# Editing a minibinder against a DinB-like protein

A histidine, joined by two more from another helix, marks the binding site on this bacterial DinB-like domain-containing protein. All structures and binding effects here come from computational prediction, not from experiments.

Target: MTMPQEERDRIRSYLVTVANRLSIPELVEKVRQDVLPLREAALAVPAERFSERPAPGEWSAAEVLGHVLEMNEWGADAIEAVLEERPLPAPPSDEVGATARQLPESAEAFWAAFEPRREALLARVLRTEGNEHLDRKLRHPFFGDLSWREWLLFMRVHDLDHLRQVQAIARAFGAST

Starting binder: SEIERFLRAWFGYPAGADLSSLDEDSSYNFLRLRRRAARYRLTPDEIEAYLDDPEATEAALRR

In silico complex, binder last:
Amino acid sequence: MTMPQEERDRIRSYLVTVANRLSIPELVEKVRQDVLPLREAALAVPAERFSERPAPGEWSAAEVLGHVLEMNEWGADAIEAVLEERPLPAPPSDEVGATARQLPESAEAFWAAFEPRREALLARVLRTEGNEHLDRKLRHPFFGDLSWREWLLFMRVHDLDHLRQVQAIARAFGAST
Amino acid sequence: SEIERFLRAWFGYPAGADLSSLDEDSSYNFLRLRRRAARYRLTPDEIEAYLDDPEATEAALRR
Repeated sequence: MTMPQEERDRIRSYLVTVANRLSIPELVEKVRQDVLPLREAALAVPAERFSERPAPGEWSAAEVLGHVLEMNEWGADAIEAVLEERPLPAPPSDEVGATARQLPESAEAFWAAFEPRREALLARVLRTEGNEHLDRKLRHPFFGDLSWREWLLFMRVHDLDHLRQVQAIARAFGAST
Repeated sequence: SEIERFLRAWFGYPAGADLSSLDEDSSYNFLRLRRRAARYRLTPDEIEAYLDDPEATEAALRR
């Protein structure tokens, strides 16, 4: 499928405009504000059905949240590599449904892995003046080259997309009572 | 296909799904956001508002 340039450019314009306008404390708060809803959505999935796919071809909560963990870890590693002038990590797998990490077996296991890594990233970002290494780009396969600030804001978009996905899974299992 | 692989890898779309046939009621927020942003010419601030409260923004856009 070829996506229209207009659709890509509108979302890219959001990332570039907002990530570069906010102060570092404001950017961190923007990214942080959606983390608790993600925890709450994970907890809303019935524990005994956490690894159950709600329908053929749909991911389970475990699969969705395992993907969220992998992308959080990769994004955090990539941003920190830029800030610390280290080689970039290898790109994530592009296989559908695949992840390099063990899937979380519960909402509690998800949160125990997710929160510390995210907060370490945000703490590192808070130590910046905000303009370090902006010329060293991170290649996004859809949006093209992004600075580490813009990539950080993209992680918010990604979190919010999967938040809705997990909420839908929780509703699907509640509706089948 | 590079873009298709990305959408499947990063947003969990099913293998073999025809991405052009996914409708506006899809659970995949990113597809809805990108189409709405283009269709209604959303500014960066309007996209921010959509991300903050998709349901209120969707209600305001439906007419």

Each round edits the current lead, the best version so far of this 63-residue minibinder.

## Round 1

Which way does binding move with tyrosine in place of Trp10 and leucine in place of Ile47?

Downward, by prediction. Trp10, in the binder's first helix, nestles against target Met71, Pro92, Trp151 and Phe154, while Ile47, in the third, meets target Arg10 and Tyr14. The variant cannot be placed reliably, and neither edit can be blamed alone.

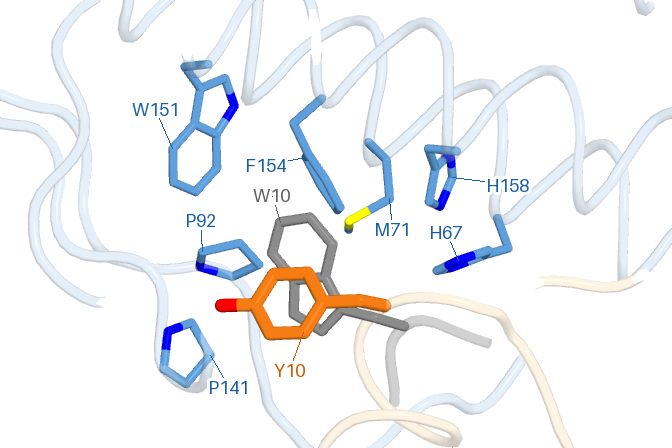
Tyrosine (orange) in place of Trp10 (gray), near target His67, Met71 and Trp151 (blue). In every panel, a dashed line is a polar contact in that particular model; the description keeps to bonds found in a majority of the models.

## Round 2

Should I prioritize methionine in place of both Phe11 and Arg34?

Yes; predicted binding rises greatly, and both edits enter the current lead. Met11 keeps the ring's contacts with target Phe154, His158 and Asp161. In the second helix, Met34 gives up a salt bridge to target Glu7 but reaches Ile11 and Phe142. Flexible nonpolar chains may suit both spots.

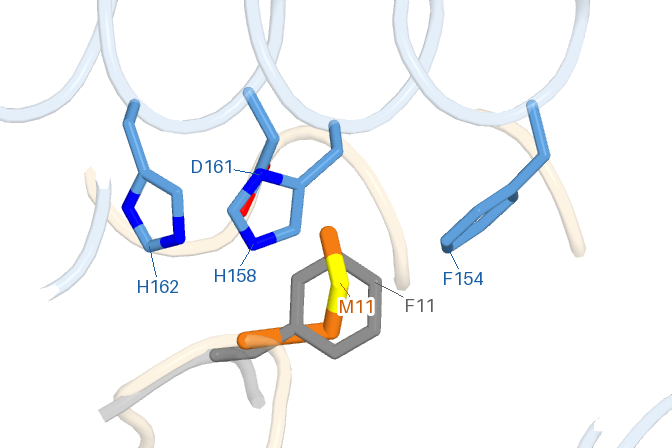
Methionine in place of Phe11, near target Phe154, His158 and Asp161.

## Round 3

Would methionine in place of Ser1, lysine in place of Met11, tryptophan in place of Leu19 and glutamate in place of Pro44 mature affinity?

No, they erode predicted affinity. Lys11 pairs with target Asp161 but abandons Phe154 and His158. That lost packing may outweigh the contacts the other three edits add.

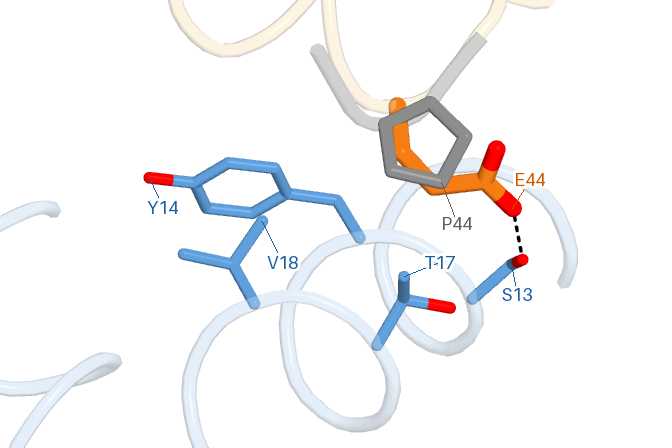
Glutamate in place of Pro44, near target Ser13, Tyr14 and Thr17.

## Round 4

Do lysine in place of Arg41 and tryptophan in place of Glu48 affect binding?

They seem to: modelled binding weakens sharply. Glu48 hydrogen-bonds to target Tyr14 and forms salt bridges with Lys30 and Arg156. Tryptophan offers only packing, and the binder shifts. Losing the charge plausibly hurts, though Lys41 may contribute.

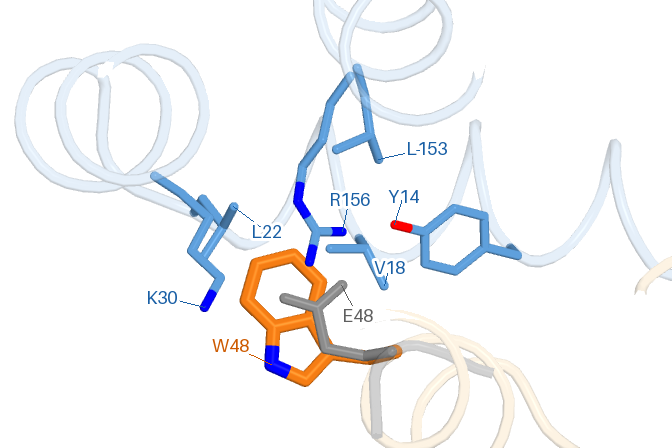
Tryptophan in place of Glu48, near target Tyr14, Lys30 and Arg156.

## Round 5

What verdict would you give tryptophan in place of Arg41?

Very unfavourable; predicted binding drops steeply. Despite their like charges, this loop arginine lies against target Arg10 and makes a backbone hydrogen bond to it. Tryptophan keeps the contact without the bond, and the binder moves, suggesting that loop geometry matters.

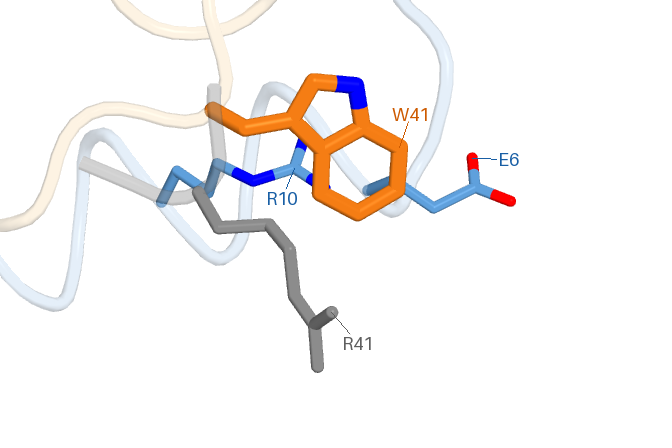
Tryptophan in place of Arg41, near target Glu6 and Arg10.

## Round 6

Which direction does binding take with valine in place of Gly12?

Downward, in the model. The loop glycine only grazes target Trp59 and His162; valine presses against both, plus His67, and its backbone bonds to target Gln165. These gains do not explain the decline.

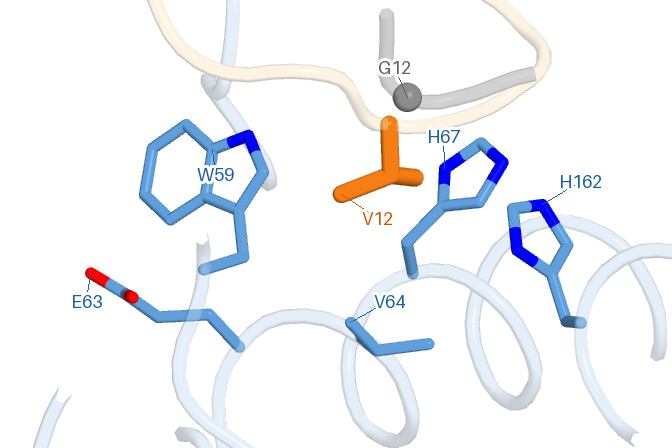
Valine in place of Gly12, near target Trp59, His67 and His162.

## Round 7

Should I prioritize valine in place of Ser27 with glutamate in place of Arg41?

No; predicted binding falls a long way. Loop position 27 has little contact to lose. Glu41 gains a salt bridge to target Arg10, but the backbone bond disappears and the binder shifts. Opposite charges apparently do not guarantee improvement.

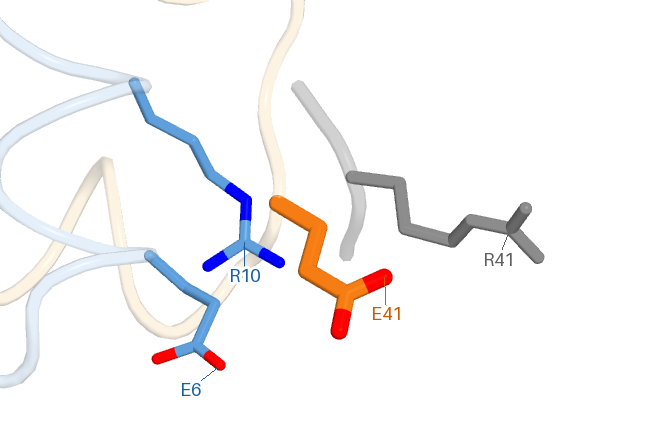
Glutamate in place of Arg41, near target Glu6 and Arg10.

## Round 8

Would glutamate in place of Arg41 and arginine in place of Glu48 count as affinity-maturing?

No, computed affinity erodes badly, and no dependable binding arrangement emerges. Arg48 would bring positive charge toward target Lys30 and Arg156, so repulsion may compound any disturbance of the loop.

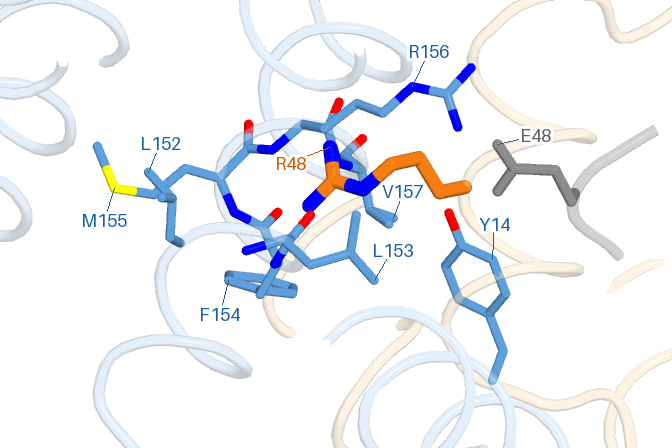
Arginine in place of Glu48, overlaid on the earlier pose near target Tyr14 and Arg156.

## Round 9

Does binding respond to tryptophan in place of Arg41 and tyrosine in place of Leu51?

It seems to: predicted binding weakens greatly. Tyr51 keeps target Tyr14 and Leu160 and adds Val157, but Trp41 scarcely reaches target Arg10. Since Trp41 does badly alone, tyrosine's own effect remains unclear.

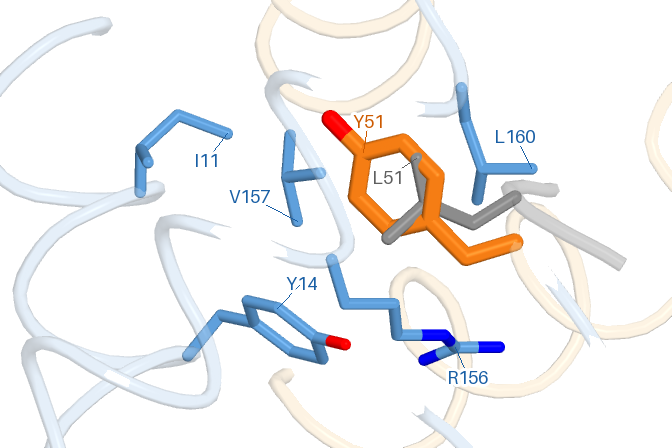
Tyrosine in place of Leu51, near target Tyr14, Val157 and Leu160.

## Round 10

What is the verdict on leucine in place of Asn29?

Favourable; predicted binding goes up, and Leu29 joins the current lead. Asparagine, in the second helix, rests on target Arg164. Leucine also reaches target Leu160 and Asp161, with a backbone hydrogen bond to the latter. Its nonpolar branch probably complements Leu160 and the arginine's carbon chain.

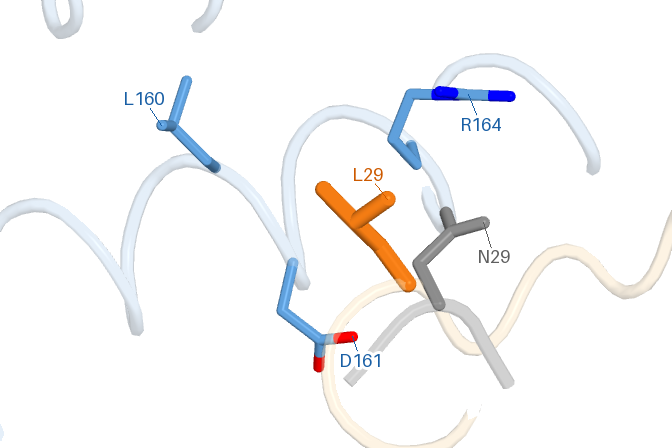
Leucine in place of Asn29, near target Leu160, Asp161 and Arg164.

## Round 11

Where does binding move with glutamate in place of Ala15 and alanine in place of Arg36?

Nowhere much; the prediction stays about flat, and neither edit is kept. Loop residue Glu15 makes fuller contact with target Val96, while position 36 has no lasting partner before or after.

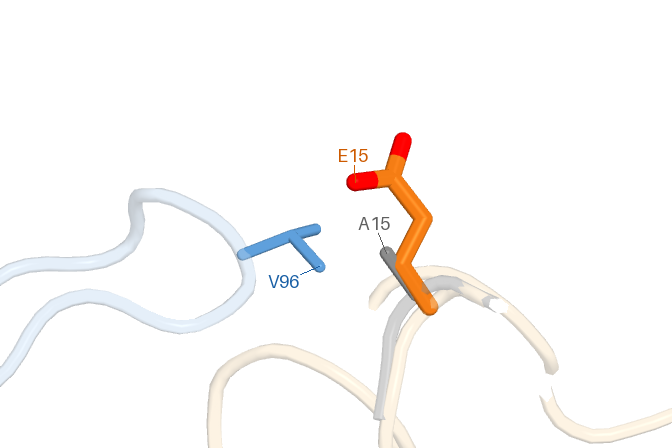
Glutamate in place of Ala15, near target Val96.

## Round 12

Should I prioritize lysine in place of Leu29?

No; expected binding falls sharply. The contacts with target Leu160, Asp161 and Arg164 vanish, the binder shifts, and lysine merely brushes target Glu58. A positive charge probably fits poorly between a leucine and an arginine.

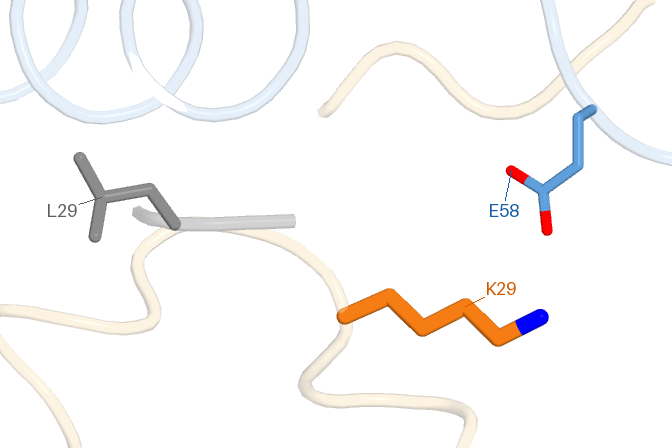
Lysine in place of Leu29, near target Glu58, with the old binder overlaid on the new pose.

## Round 13

Would leucine in place of both Ala17 and Ile47, proline in place of Asp52 and glutamate in place of Pro54 mature affinity?

No, predicted affinity erodes severely, with no trustworthy placement. Proline cannot keep Asp52's salt bridge to target Arg156 and may distort the third helix, though any of the four edits could contribute.

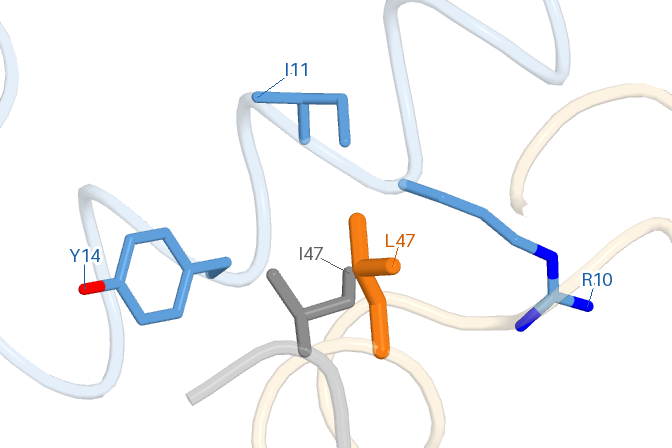
Leucine in place of Ile47, overlaid on the earlier pose near target Arg10, Ile11 and Tyr14.

## Round 14

Do phenylalanine in place of Met11, valine in place of Ala17, asparagine in place of Leu29 and proline in place of Glu55 affect binding?

They seem to: computed binding weakens. Asn29 loses target Leu160, and Pro55, in the fourth helix, loses a salt bridge to target Arg164. Phe11 retains methionine's neighbours but not its backbone bond to target His162. The cost may be shared.

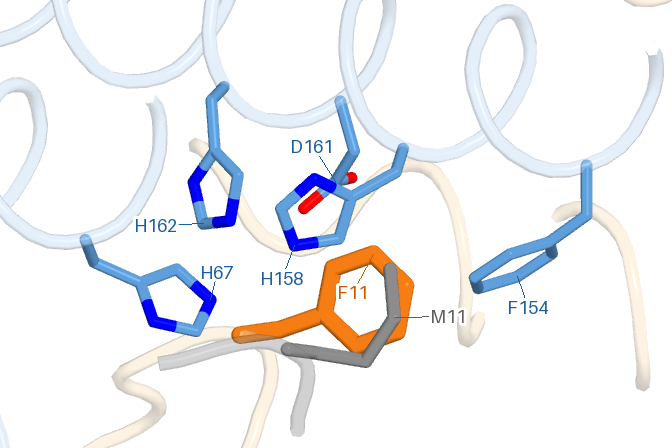
Phenylalanine in place of Met11, near target Phe154, His158 and His162.

## Round 15

How would you judge asparagine in place of both Gly12 and Leu29, glutamate in place of Leu42 and methionine in place of Ile47?

Very unfavourably; predicted binding plunges. The binder shifts, Asn12 bonds to target His67 and Glu70, and Met47 adds target Ile11. These gains may not repay the lost packing at position 29 and Leu42's lost backbone bond to target Arg10.

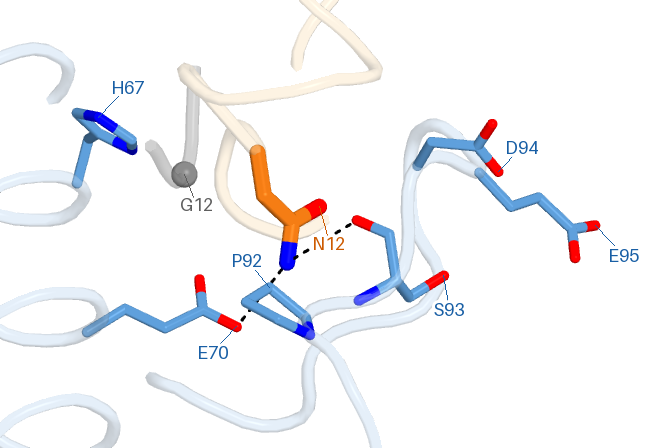
Asparagine in place of Gly12, near target His67 and Glu70, with the old binder overlaid on the new pose.

## Round 16

Which way does binding go with valine in place of Ile3, threonine in place of Ala9, glutamate in place of Ala15 and proline in place of Ser27?

Upward, by prediction, and all four enter the current lead. Val3 keeps target Pro4 and Phe142, the larger Thr9 reaches target Val96 as well as Asp94, and Pro27 settles on target Ala168. Glu15 only skims target Gly57, but binder Gly16 now bonds to its backbone. Better-seated loops may help, though no single edit can take the credit.

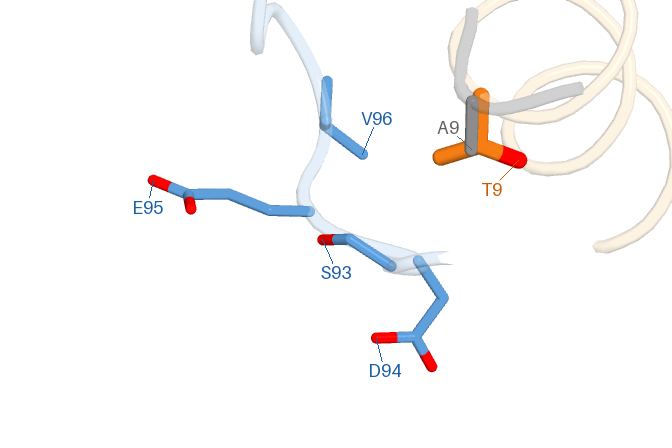
Threonine in place of Ala9, near target Asp94 and Val96.

## Round 17

Should I prioritize aspartate in place of Trp10, serine in place of both Asp45 and Leu51, and lysine in place of Glu48?

No; modelled binding falls drastically, and the binder's position becomes uncertain. The edits remove two nonpolar side chains and the acids pairing with target Arg21, Lys30 and Arg156, probably undermining two helices' contacts at once.

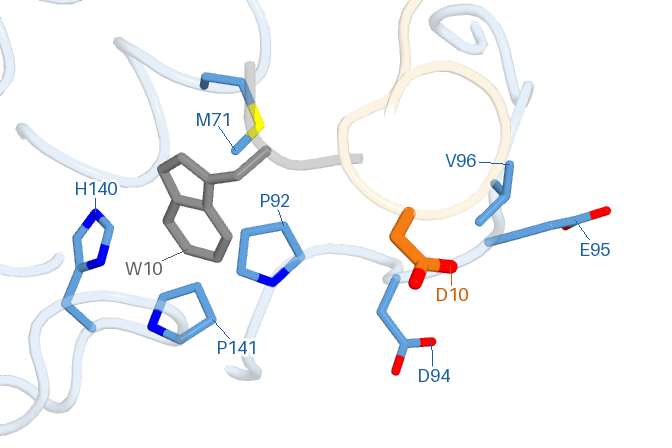
Aspartate in place of Trp10, overlaid on the earlier pose near target Met71, Pro92 and Pro141.

## Round 18

Would asparagine in place of Arg8 mature affinity?

No, it erodes predicted affinity. The binder's first-helix arginine lies against target Val96, which asparagine hardly reaches. Binder Arg5 also loses that contact and its hydrogen bond to target Asp94's backbone. Side-chain length seems useful here.

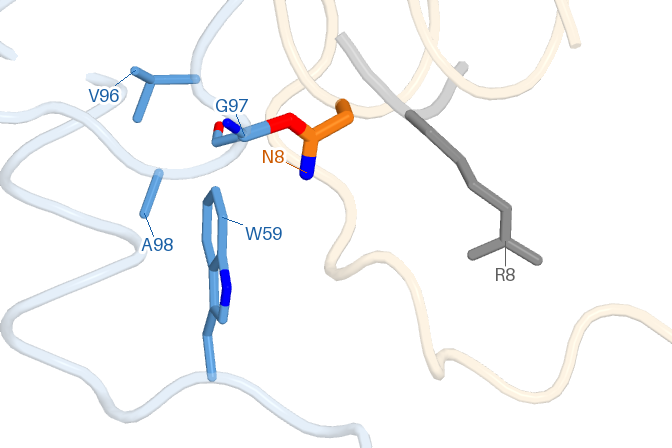
Asparagine in place of Arg8, near target Trp59, Val96 and Gly97.

## What this target wants

The best design comes from round 16 and is predicted to bind far better than the start. It carries Val3, Thr9, Met11, Glu15, Pro27, Leu29 and Met34.

Final binder: SEVERFLRTWMGYPEGADLSSLDEDSPYLFLRLMRRAARYRLTPDEIEAYLDDPEATEAALRR

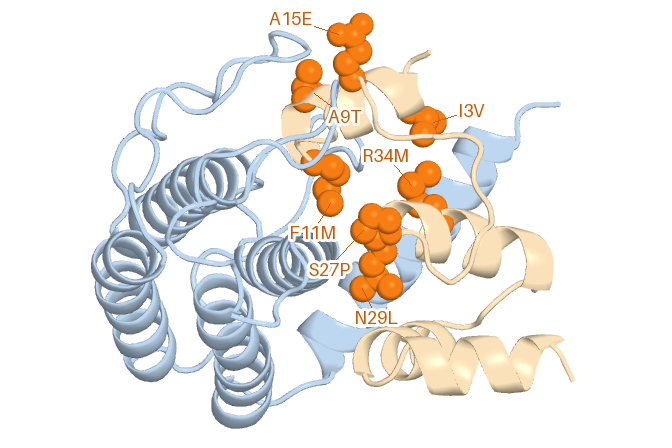
The final complex, with the target pale blue, the binder pale orange and changed side chains as orange spheres.

In the binder's first helix, the predictions favour a long side chain at 8, tryptophan at 10 and methionine at 11, the last two bonding through their backbones to the target's histidines. In the second, they favour nonpolar residues: Leu29 against target Leu160, and Phe30 and Met34 against target Phe143 and Phe142 respectively. In the third, they favour Ile47 and Leu51 against target Tyr14, with acids at 45, 48 and 52 facing the target's positive charges. Many of these preferences rest on contacts or combined edits.

Single edits argue most directly for leucine at 29, and against lysine there, asparagine at 8, valine at 12 and tryptophan at 41. Every design that replaces Arg41 fares far worse in prediction, so the results favour leaving that loop and its backbone bonds to target Arg10 undisturbed.